A nanobody against GTP-dependent dephospho-CoA kinase

The target is the GTP-dependent dephospho-CoA kinase of Hyperthermus butylicus.

Target sequence: MYHLFHSRLCLPQGLRSLLAQRMPAAKLLPNDSAVAAYARHRRVVAVGDRVSETLIRHGVKPWVMVFDCVEARRDKTCPSIPEGYAILRTRNERSTVEPGAVEVIRKALRQGHTVVRVDGEEDLLALPALLYGDVGSVVLYGLPGKGVVAAAVNREAKLLAMRVLEFFEPC

Starting nanobody, numbered sequentially along the chain: QLQLVESGGGLVQAGGSMRLSCAASGFSLDVAAGWHRQAPGKQRELVAKISDDSTYYDDSVKGRFTISRDNTKNTVYLQMNSLKVEDTAVYYCAAFVLIGGELRFYWGQGTQVTVSS

Structure prediction before any mutation:
């Protein structure tokens, strides 16, 4: 498993269209209220600016938040960081999974109550979050045009995340 | 109907060559496909994979095996040269597929390769 991240991994273009579809064992949540209600009872890893903002606005504190909100785009969609959260920073280029970003995700998952600020793009980091997340937790992420997806962290999800990452290309 | 059909396995002497084929129906292999193998008493391991831009090989087969793809036939091949007794295994074709809107990692039924000394 650790051997997957010896180098930066690039998403093959054809695989992108498949990943735009529903992930296995995923539940589609229809609105912000449903997202907040779902998250309130669970250990949540939130990946993305919008889902993170929704949770914080509804008083839900995720175990980990991962987002890229840069200063130039710090309009009303940037999540507020709750008091007491640690902030870790990492770089992750568009359409990649960087080894350094994976290590920061792993650290965040171990310690909790942590924001991972991403320079670049964070959406593919849902894959390491599934792979290394604790069984029983959930990864919440946005699927453009479809809403928020809740992917339970279980043995099947971890195995699929590993298989997906194995088909990325070293770059 | 979704199918992955492997063919080309069998018995071959050490030092020989063999080509495996994997034809897909009901979904495309033009994105990402691979070969895994499972030797007696061992876990299934990745042998080779092909994606849009590149190929990858396990160190144990590098230089001896070649993965290729013919998109007009929706088929992926594994050319195996300089075969060793250690290459004896069931070889599985694998690819991603959507079933009921869910992304799945799909396996063929496997083809036996036996390398005799």
């Amino acid at each position: 498993m650790y051997h997957l991240f010896h180098s930066r991994l690039c998403l093959p273009q054809g695989l992108r269209s498949l990943l735009a579809q529903r992930m296995p064992a995923a539940k589609l949540l229809p609105n912000d209220s449903a997202v907040a209600a779902y998250a309130r009872h669970r250990r949540v890893v939130a990946v993305g600016d919008r889902v993170s903002e929704t949770l914080i606005r509804h008083g839900v504190k995720p175990w980990v938040m991962v987002f890229d909100c840069v200063e130039a785009r710090r309009d009303k969609t940037c999540p507020s960081i709750p008091e007491g959260y640690a902030i870790l920073r990492t770089r992750n280029e568009r359409s990649t999974v960087e080894p350094g970003a994976v290590e920061v995700i792993r650290k965040a998952l171990r310690q909790g109550h942590t924001v991972v600020r991403v320079d670049g793009e964070e959406d593919l980091l849902a894959l390491p979050a599934l792979l290394y997340g604790d069984v029983g937790s959930v990864v919440l992420y946005g699927l453009p045009g479809k809403g928020v997806v809740a992917a339970a962290v279980n043995r099947e999800a971890k195995l699929l995340a590993m298989r997906v990452l194995e088909f990325f290309e070293p770059c | 109907q979704l199918q992955l059909v492997e063919s080309g396995g069998g018995l071959v002497q050490a030092g020989g060559s063999m080509r495996l084929s994997c034809a897909a129906s009901g979904f495309s292999l033009d994105v990402a496909a691979g070969w895994h193998r499972q030797a007696p008493g061992k876990q299934r391991e990745l042998v080779a994979k092909i994606s849009d831009d590149s190929t990858y090989y396990d160190d144990s087969v590098k230089g001896r095996f070649t993965i290729s793809r013919d998109n007009t036939k929706n088929t992926v091949y594994l050319q195996m040269n300089s075969l060793k007794v250690e290459d004896t295994a069931v070889y599985y074709c694998a690819a991603f597929v959507l079933i009921g809107g869910e992304l799945r990692f799909y396996w063929g039924q496997g083809t036996q390769v036996t390398v005799s000394s």

All structures and binding effects described here are predicted by computation, and none has been measured in a laboratory.

The first variant makes the substitution S54N in the binder's CDR2, where Ser54 only grazes target Glu169. Predicted binding is about the same. The longer Asn54 rests against Glu169 and forms a hydrogen bond with it, but such a bond may do little more than replace bonds to water. The starting design remains the running best.

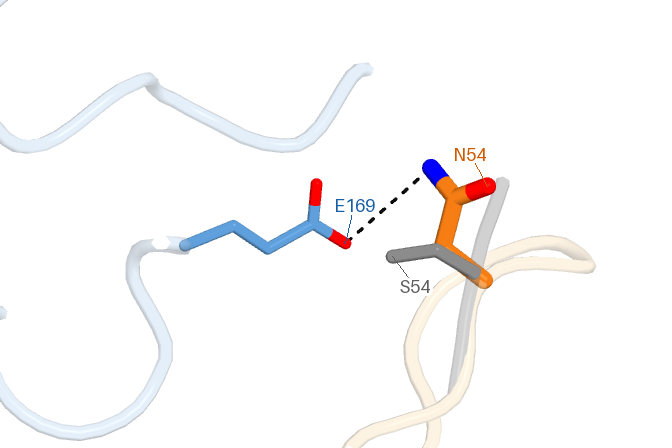
S54N beside target Glu169, with the old side chain in gray, the new one in orange and target residues in blue. The close-ups each come from a single predicted structure, whose polar contacts are dashed; a bond that most other predictions lack is treated as absent in the text.

In CDR1, A33L enlarges an alanine that has only marginal contact with target Phe167. The substitution is expected neither to help nor to hurt, and it is set aside. Leu33 engages Phe167 no better than alanine does, which suggests that the added hydrophobic surface is poorly placed to cover the ring.

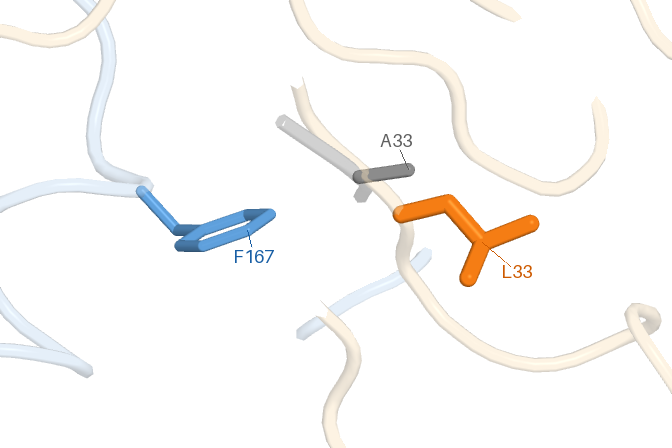
A33L, shown with target Phe167.

G100Y puts an aromatic side chain on a CDR3 glycine whose backbone hydrogen-bonds to target Arg22. Predicted binding hardly moves, so glycine stays. Tyr100 loses the bond and merely brushes Arg22, while binder Trp107 gains contact with target Arg163. The tyrosine ring apparently finds no surface to settle on.

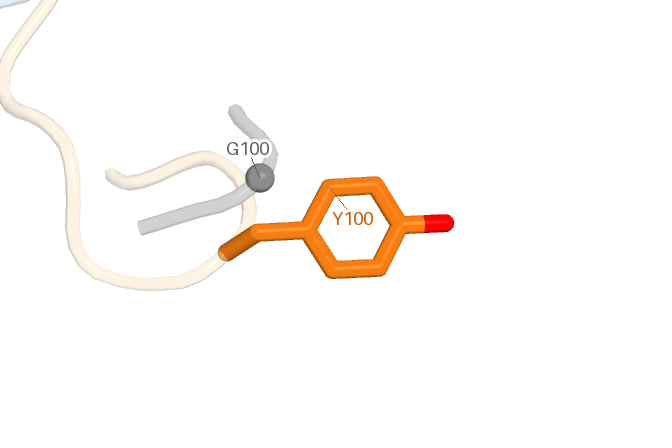
G100Y, with no target residue near enough to be drawn.

Next, A32V adds two methyl groups to a CDR1 alanine that lies against target Phe167. This variant is predicted to bind about as well as the running best and is not carried forward. Val32 keeps Phe167 and also reaches target Leu15. A branched nonpolar side chain suits these neighbors, but the extra contact brings no evident gain here.

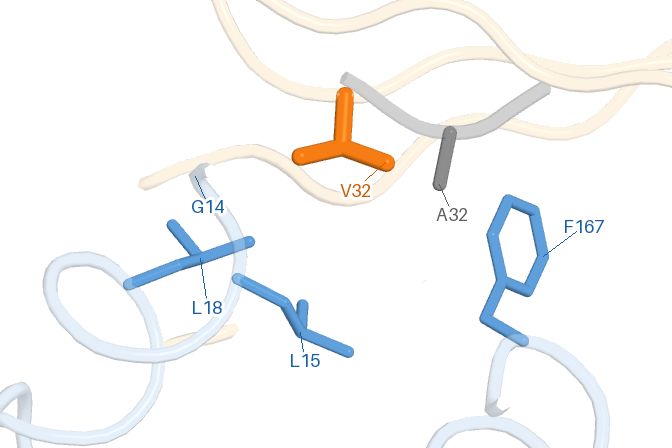
A32V among target Gly14, Leu15, Leu18 and Phe167.

One variant combines V31D, A32V and F96L. In the running best, binder Val31 touches target Gly14 and Leu15, and binder Ala32 touches Phe167. Phe96 of CDR3 sits in a largely hydrophobic patch formed by the target's helical residues Leu15, Leu18, Leu160, Arg163, Val164 and Phe167. Together the substitutions leave predicted binding essentially unchanged, and the set is dropped.

Leu96 retains only Leu18, Val164 and Phe167 of that patch, while binder Val32 spans Leu15, Leu18 and Phe167 and binder Asp31 meets Leu18. Binder Lys49 also gains a salt bridge to target Glu169. Leucine may preserve enough of the nonpolar core, with the new contacts making up the rest, although the contributions cannot be separated.

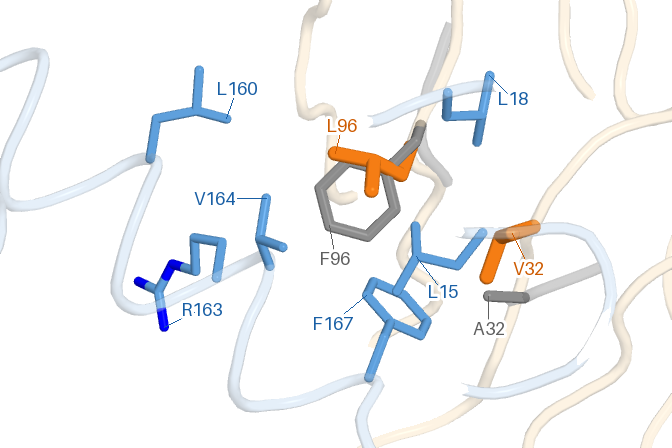
F96L and A32V with target Leu15, Leu18, Leu160, Arg163, Val164 and Phe167.

V31T exchanges the binder valine beside target Gly14 and Leu15 for a residue of similar shape bearing a hydroxyl. No real change in binding is expected, and valine is retained. Thr31 contacts target Leu18 instead, so this position seems able to accommodate some polarity by changing partners.

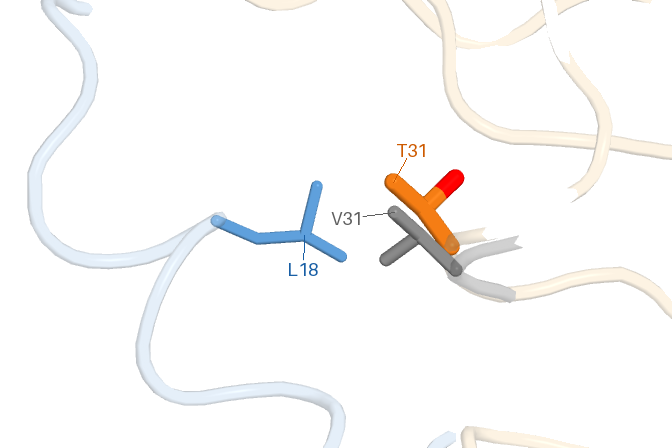
V31T next to target Leu18.

D52Y replaces a CDR2 aspartate that leans on target Pro12 and hydrogen-bonds to the backbone of Gln13 and Gly14. Predicted binding stays level, leaving the running best as it is. Tyr52 gives up those interactions and lies against Gly14. Contact with the ring may compensate, or the aspartate's bonds may be worth little once the cost of shedding water is paid.

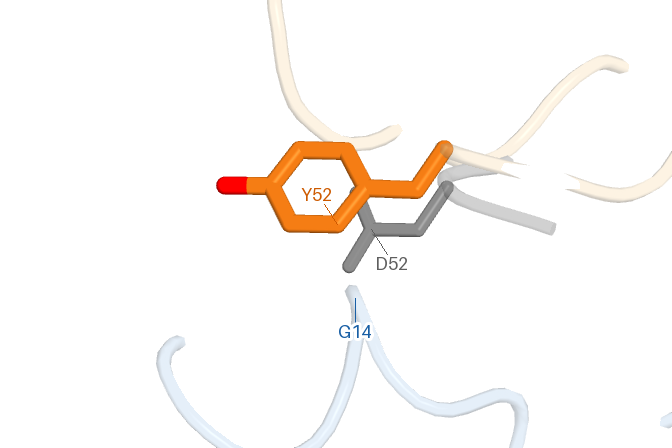
D52Y alongside target Gly14.

G100D introduces a negative charge at the binder glycine whose backbone bonds to target Arg22. The predicted effect on binding is negligible, and the substitution is not kept. Although a salt bridge to the arginine might seem likely, Asp100 makes no lasting contact with the target, and the backbone bond between binder Leu103 and Arg22 disappears. Opposite charges near one another do not necessarily pair.

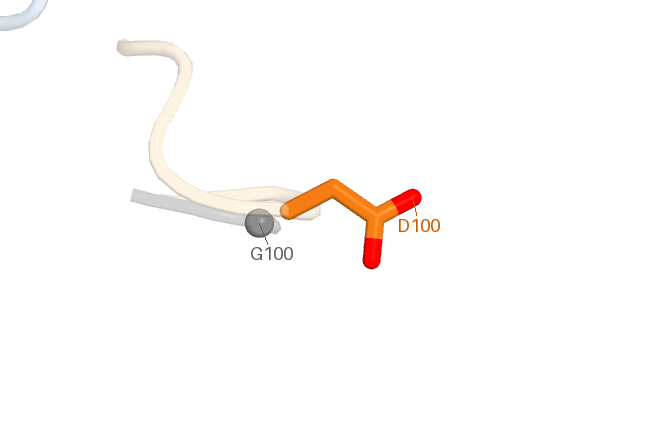
G100D, with no target residue within drawing distance.

F96Q places a polar amide where the binder's phenyl ring contacts target Leu15, Leu18, Leu160, Arg163, Val164 and Phe167. Predicted binding is far weaker, and the variant is rejected. No reliable bound arrangement emerges, so contacts cannot be assigned to Gln96. Since leucine is tolerated here in combination, the likely cause is the loss of a hydrophobic anchor: glutamine is costly to bury among side chains that offer it few hydrogen bonds.

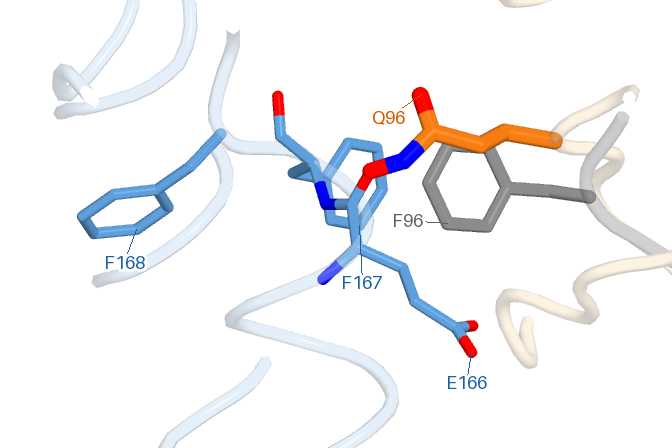
F96Q, with the old binder laid onto the new pose and target Glu166, Phe167 and Phe168 drawn.

Taken alone, V31D puts a carboxylate in place of the binder valine that touches target Gly14 and Leu15. Binding is predicted to be much as before, and valine again stays. Like threonine, Asp31 contacts target Leu18, and binder Asp53 picks up a hydrogen bond to the backbone of target Gln13. Position 31 is probably exposed enough for a charge to remain hydrated.

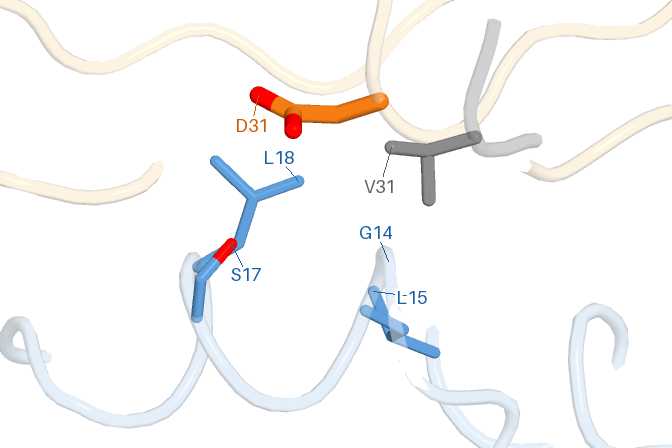
V31D near target Gly14, Leu15, Ser17 and Leu18.

G34L gives a side chain to a CDR1 glycine that scarcely reaches target Phe167. The change is expected to be neutral for binding and is left out. Leu34 does settle against Phe167, but binder Phe105 loses its own contact with that ring, so one hydrophobic contact may simply be traded for another.

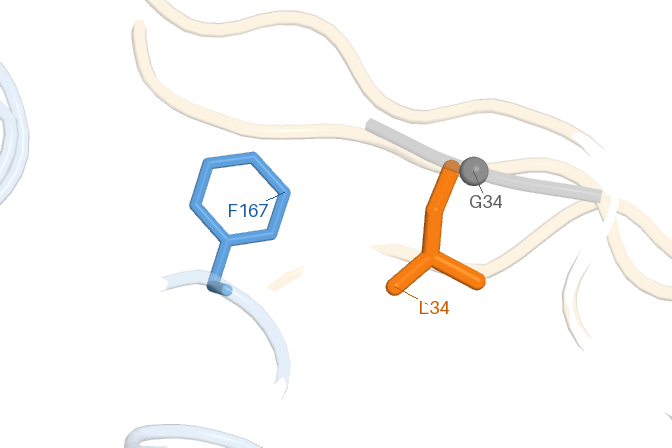
G34L beside target Phe167.

In CDR3, L98V shortens a leucine that rests on target Gln21. Predicted binding is stronger, and this variant becomes the running best. Val98 still touches Gln21, while binder Asp52 gains packing against target Gly14 and binder Tyr56 against target Pro170. Both additions also occur in neutral variants, so the contacts do not explain the gain. One possibility is that valine, which branches close to the backbone, steadies an extended conformation of the loop.

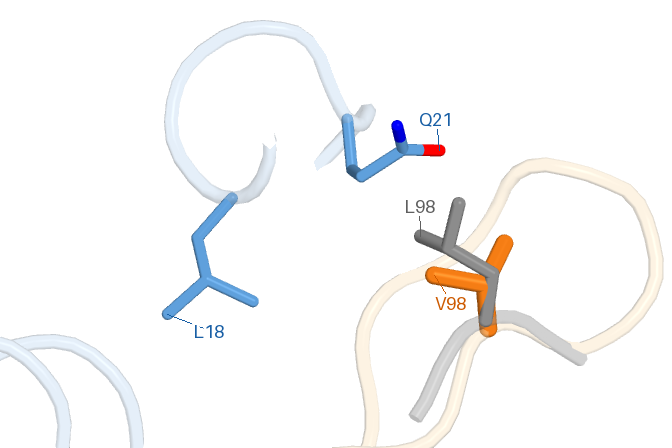
L98V with target Leu18 and Gln21.

On this background, A32V, Y56S and G100R are made together. Beforehand, binder Ala32 contacts target Phe167, binder Tyr56 lies on target Pro170, and binder Gly100 only skims target Arg22. The combination is expected to help binding, and all three substitutions join L98V in the running best.

Val32 now bridges target Leu15 and Phe167, Ser56 has no persistent target contact, and Arg100 hydrogen-bonds through its backbone to Arg22. Fuller coverage of the hydrophobic patch and a better seated CDR3 are plausible reasons. No single substitution can take the credit, particularly as A32V alone is neutral in the starting design.

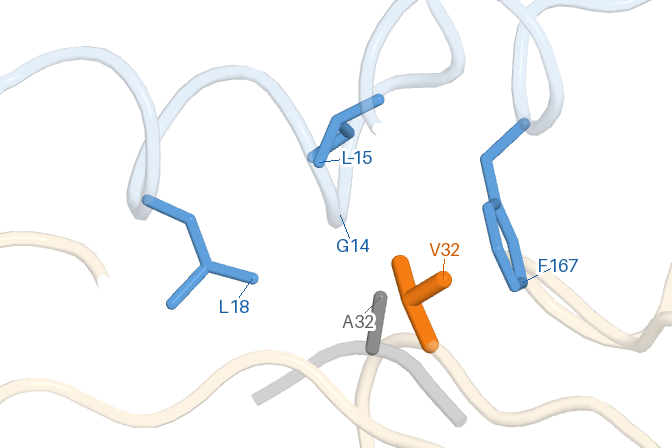
A32V in the combined variant, with target Gly14, Leu15, Leu18 and Phe167.

Another variant carries S51F, V98S and F105W. In the running best, binder Ser51 touches target Pro12, binder Val98 touches Gln21, and binder Phe105 lies against Arg163 and Phe167. These substitutions are expected to hurt binding badly, and none is kept. The complex cannot be modelled with confidence, leaving the new contacts unknown. The larger rings may crowd the interface, or serine may remove the support that valine gives CDR3, but the result does not single out a cause.

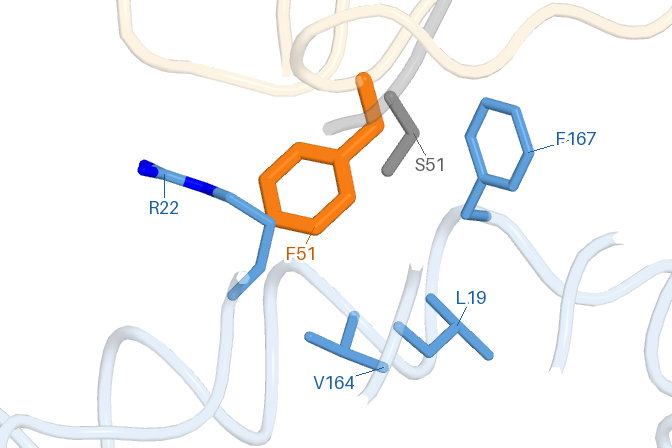
S51F, with the old binder laid onto the new pose and target Leu19, Arg22, Val164 and Phe167 drawn.

V31Y, F96W and E102Y also come as a set. Binder Val31 touches target Gly14, binder Phe96 occupies the hydrophobic patch, and binder Glu102 rests on target Pro24 while hydrogen-bonding to the backbone of Ala25. Predicted binding is much weaker, so the running best stands.

Trp96 touches the same target residues as phenylalanine, and Tyr31 reaches Leu18 as well as Gly14. Tyr102 shifts to target Arg22 and Met23, abandoning the Ala25 bond. Binder Arg100 also loses its bond to Arg22, and binder Ser51 its contact with Pro12. The lost bonds or a strained fit of the bulkier rings could be responsible, since having the same neighbors does not mean fitting them equally well.

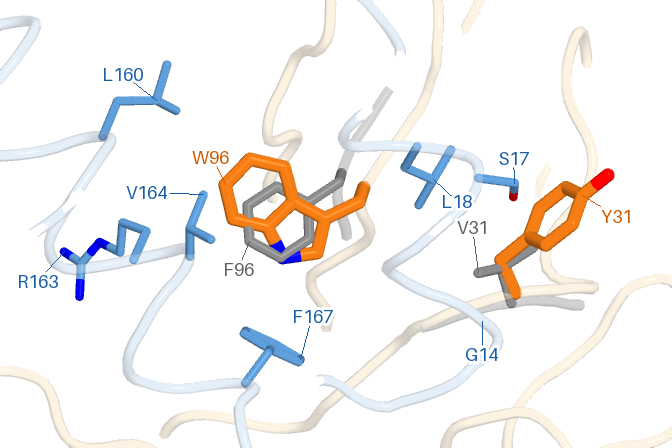
F96W and V31Y with target Gly14, Ser17, Leu18, Leu160, Arg163, Val164 and Phe167.

S51I replaces the small polar CDR2 residue beside target Pro12 with a branched hydrocarbon. Predicted binding is slightly stronger, and the substitution enters the running best. Ile51 keeps Pro12 and extends to target Gly14 and Phe167. It probably fills a little nonpolar space that serine leaves open at the rim of the patch.

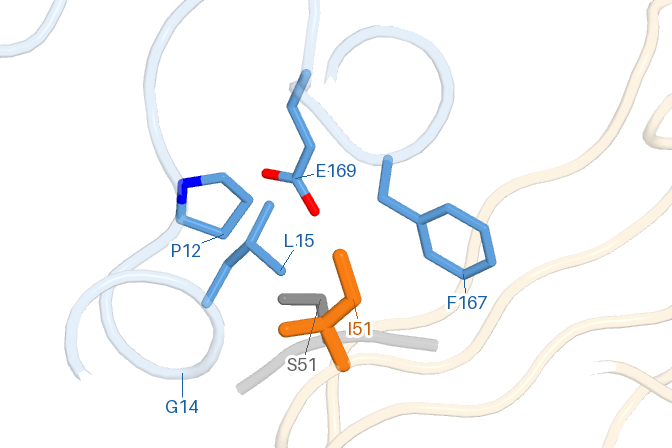
S51I among target Pro12, Gly14, Leu15, Phe167 and Glu169.

R104H changes a CDR3 arginine that lies against target Pro24. It is expected to help binding a little and is carried forward. His104 touches the same proline, so the contacts offer no clear explanation. A compact, mostly neutral ring may sit on proline at lower cost than a long, charged side chain.

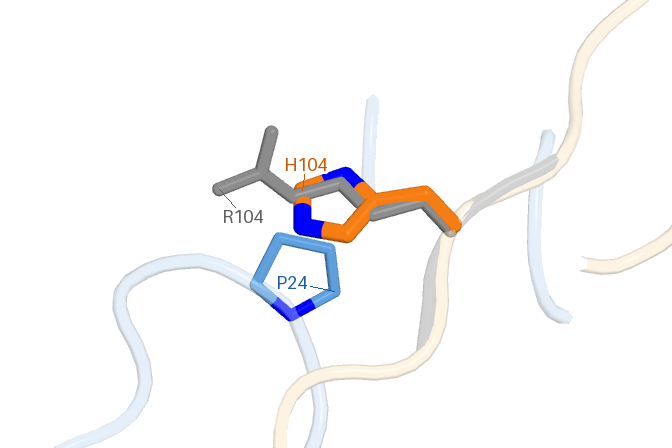
R104H next to target Pro24.

The best design overall carries A32V, S51I, Y56S, L98V, G100R and R104H. Its predicted binding is far stronger than that of the starting nanobody, and its interface is modelled with confidence.

Final sequence: QLQLVESGGGLVQAGGSMRLSCAASGFSLDVVAGWHRQAPGKQRELVAKIIDDSTSYDDSVKGRFTISRDNTKNTVYLQMNSLKVEDTAVYYCAAFVVIRGELHFYWGQGTQVTVSS

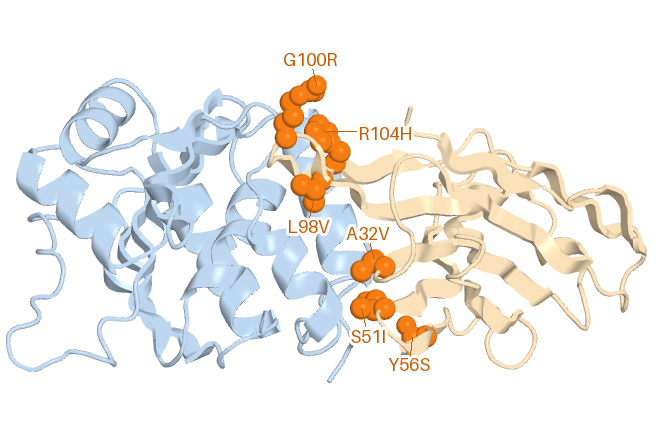
The whole final complex, with the target in pale blue, the binder in pale orange and side chains that differ from the start as orange spheres.

The predictions favor a binder that covers the target's hydrophobic patch around Leu15, Leu18, Val164 and Phe167 with well-fitted nonpolar side chains. Binder position 96 is the apparent anchor: phenylalanine suits it, and leucine is tolerated in one combination. Around it, binder Val32, Ile51 and Phe105, with framework His36 and Leu46, enclose target Phe167. Binder Lys49 and Asp52 add hydrogen bonds to the target backbone, although the aspartate is replaceable.

Along the target loop from Gln21 to Ala25, the predictions favor valine at binder position 98 and, slightly, histidine at 104. In the best design, the backbones of binder Arg100, Gly101 and Leu103 hold target Arg22, while binder Glu102 forms a salt bridge with that arginine and a hydrogen bond to the Ala25 backbone.

The clearest thing to avoid is a polar residue such as glutamine at binder position 96. Installing several larger aromatic residues at once is also disfavored in both combinations tried, though the blame cannot be assigned to one site. The single substitutions at binder positions 31, 33, 34, 52, 54 and 100 leave predicted binding about the same, so an added contact or hydrogen bond there is not in itself a reason to expect a better binder.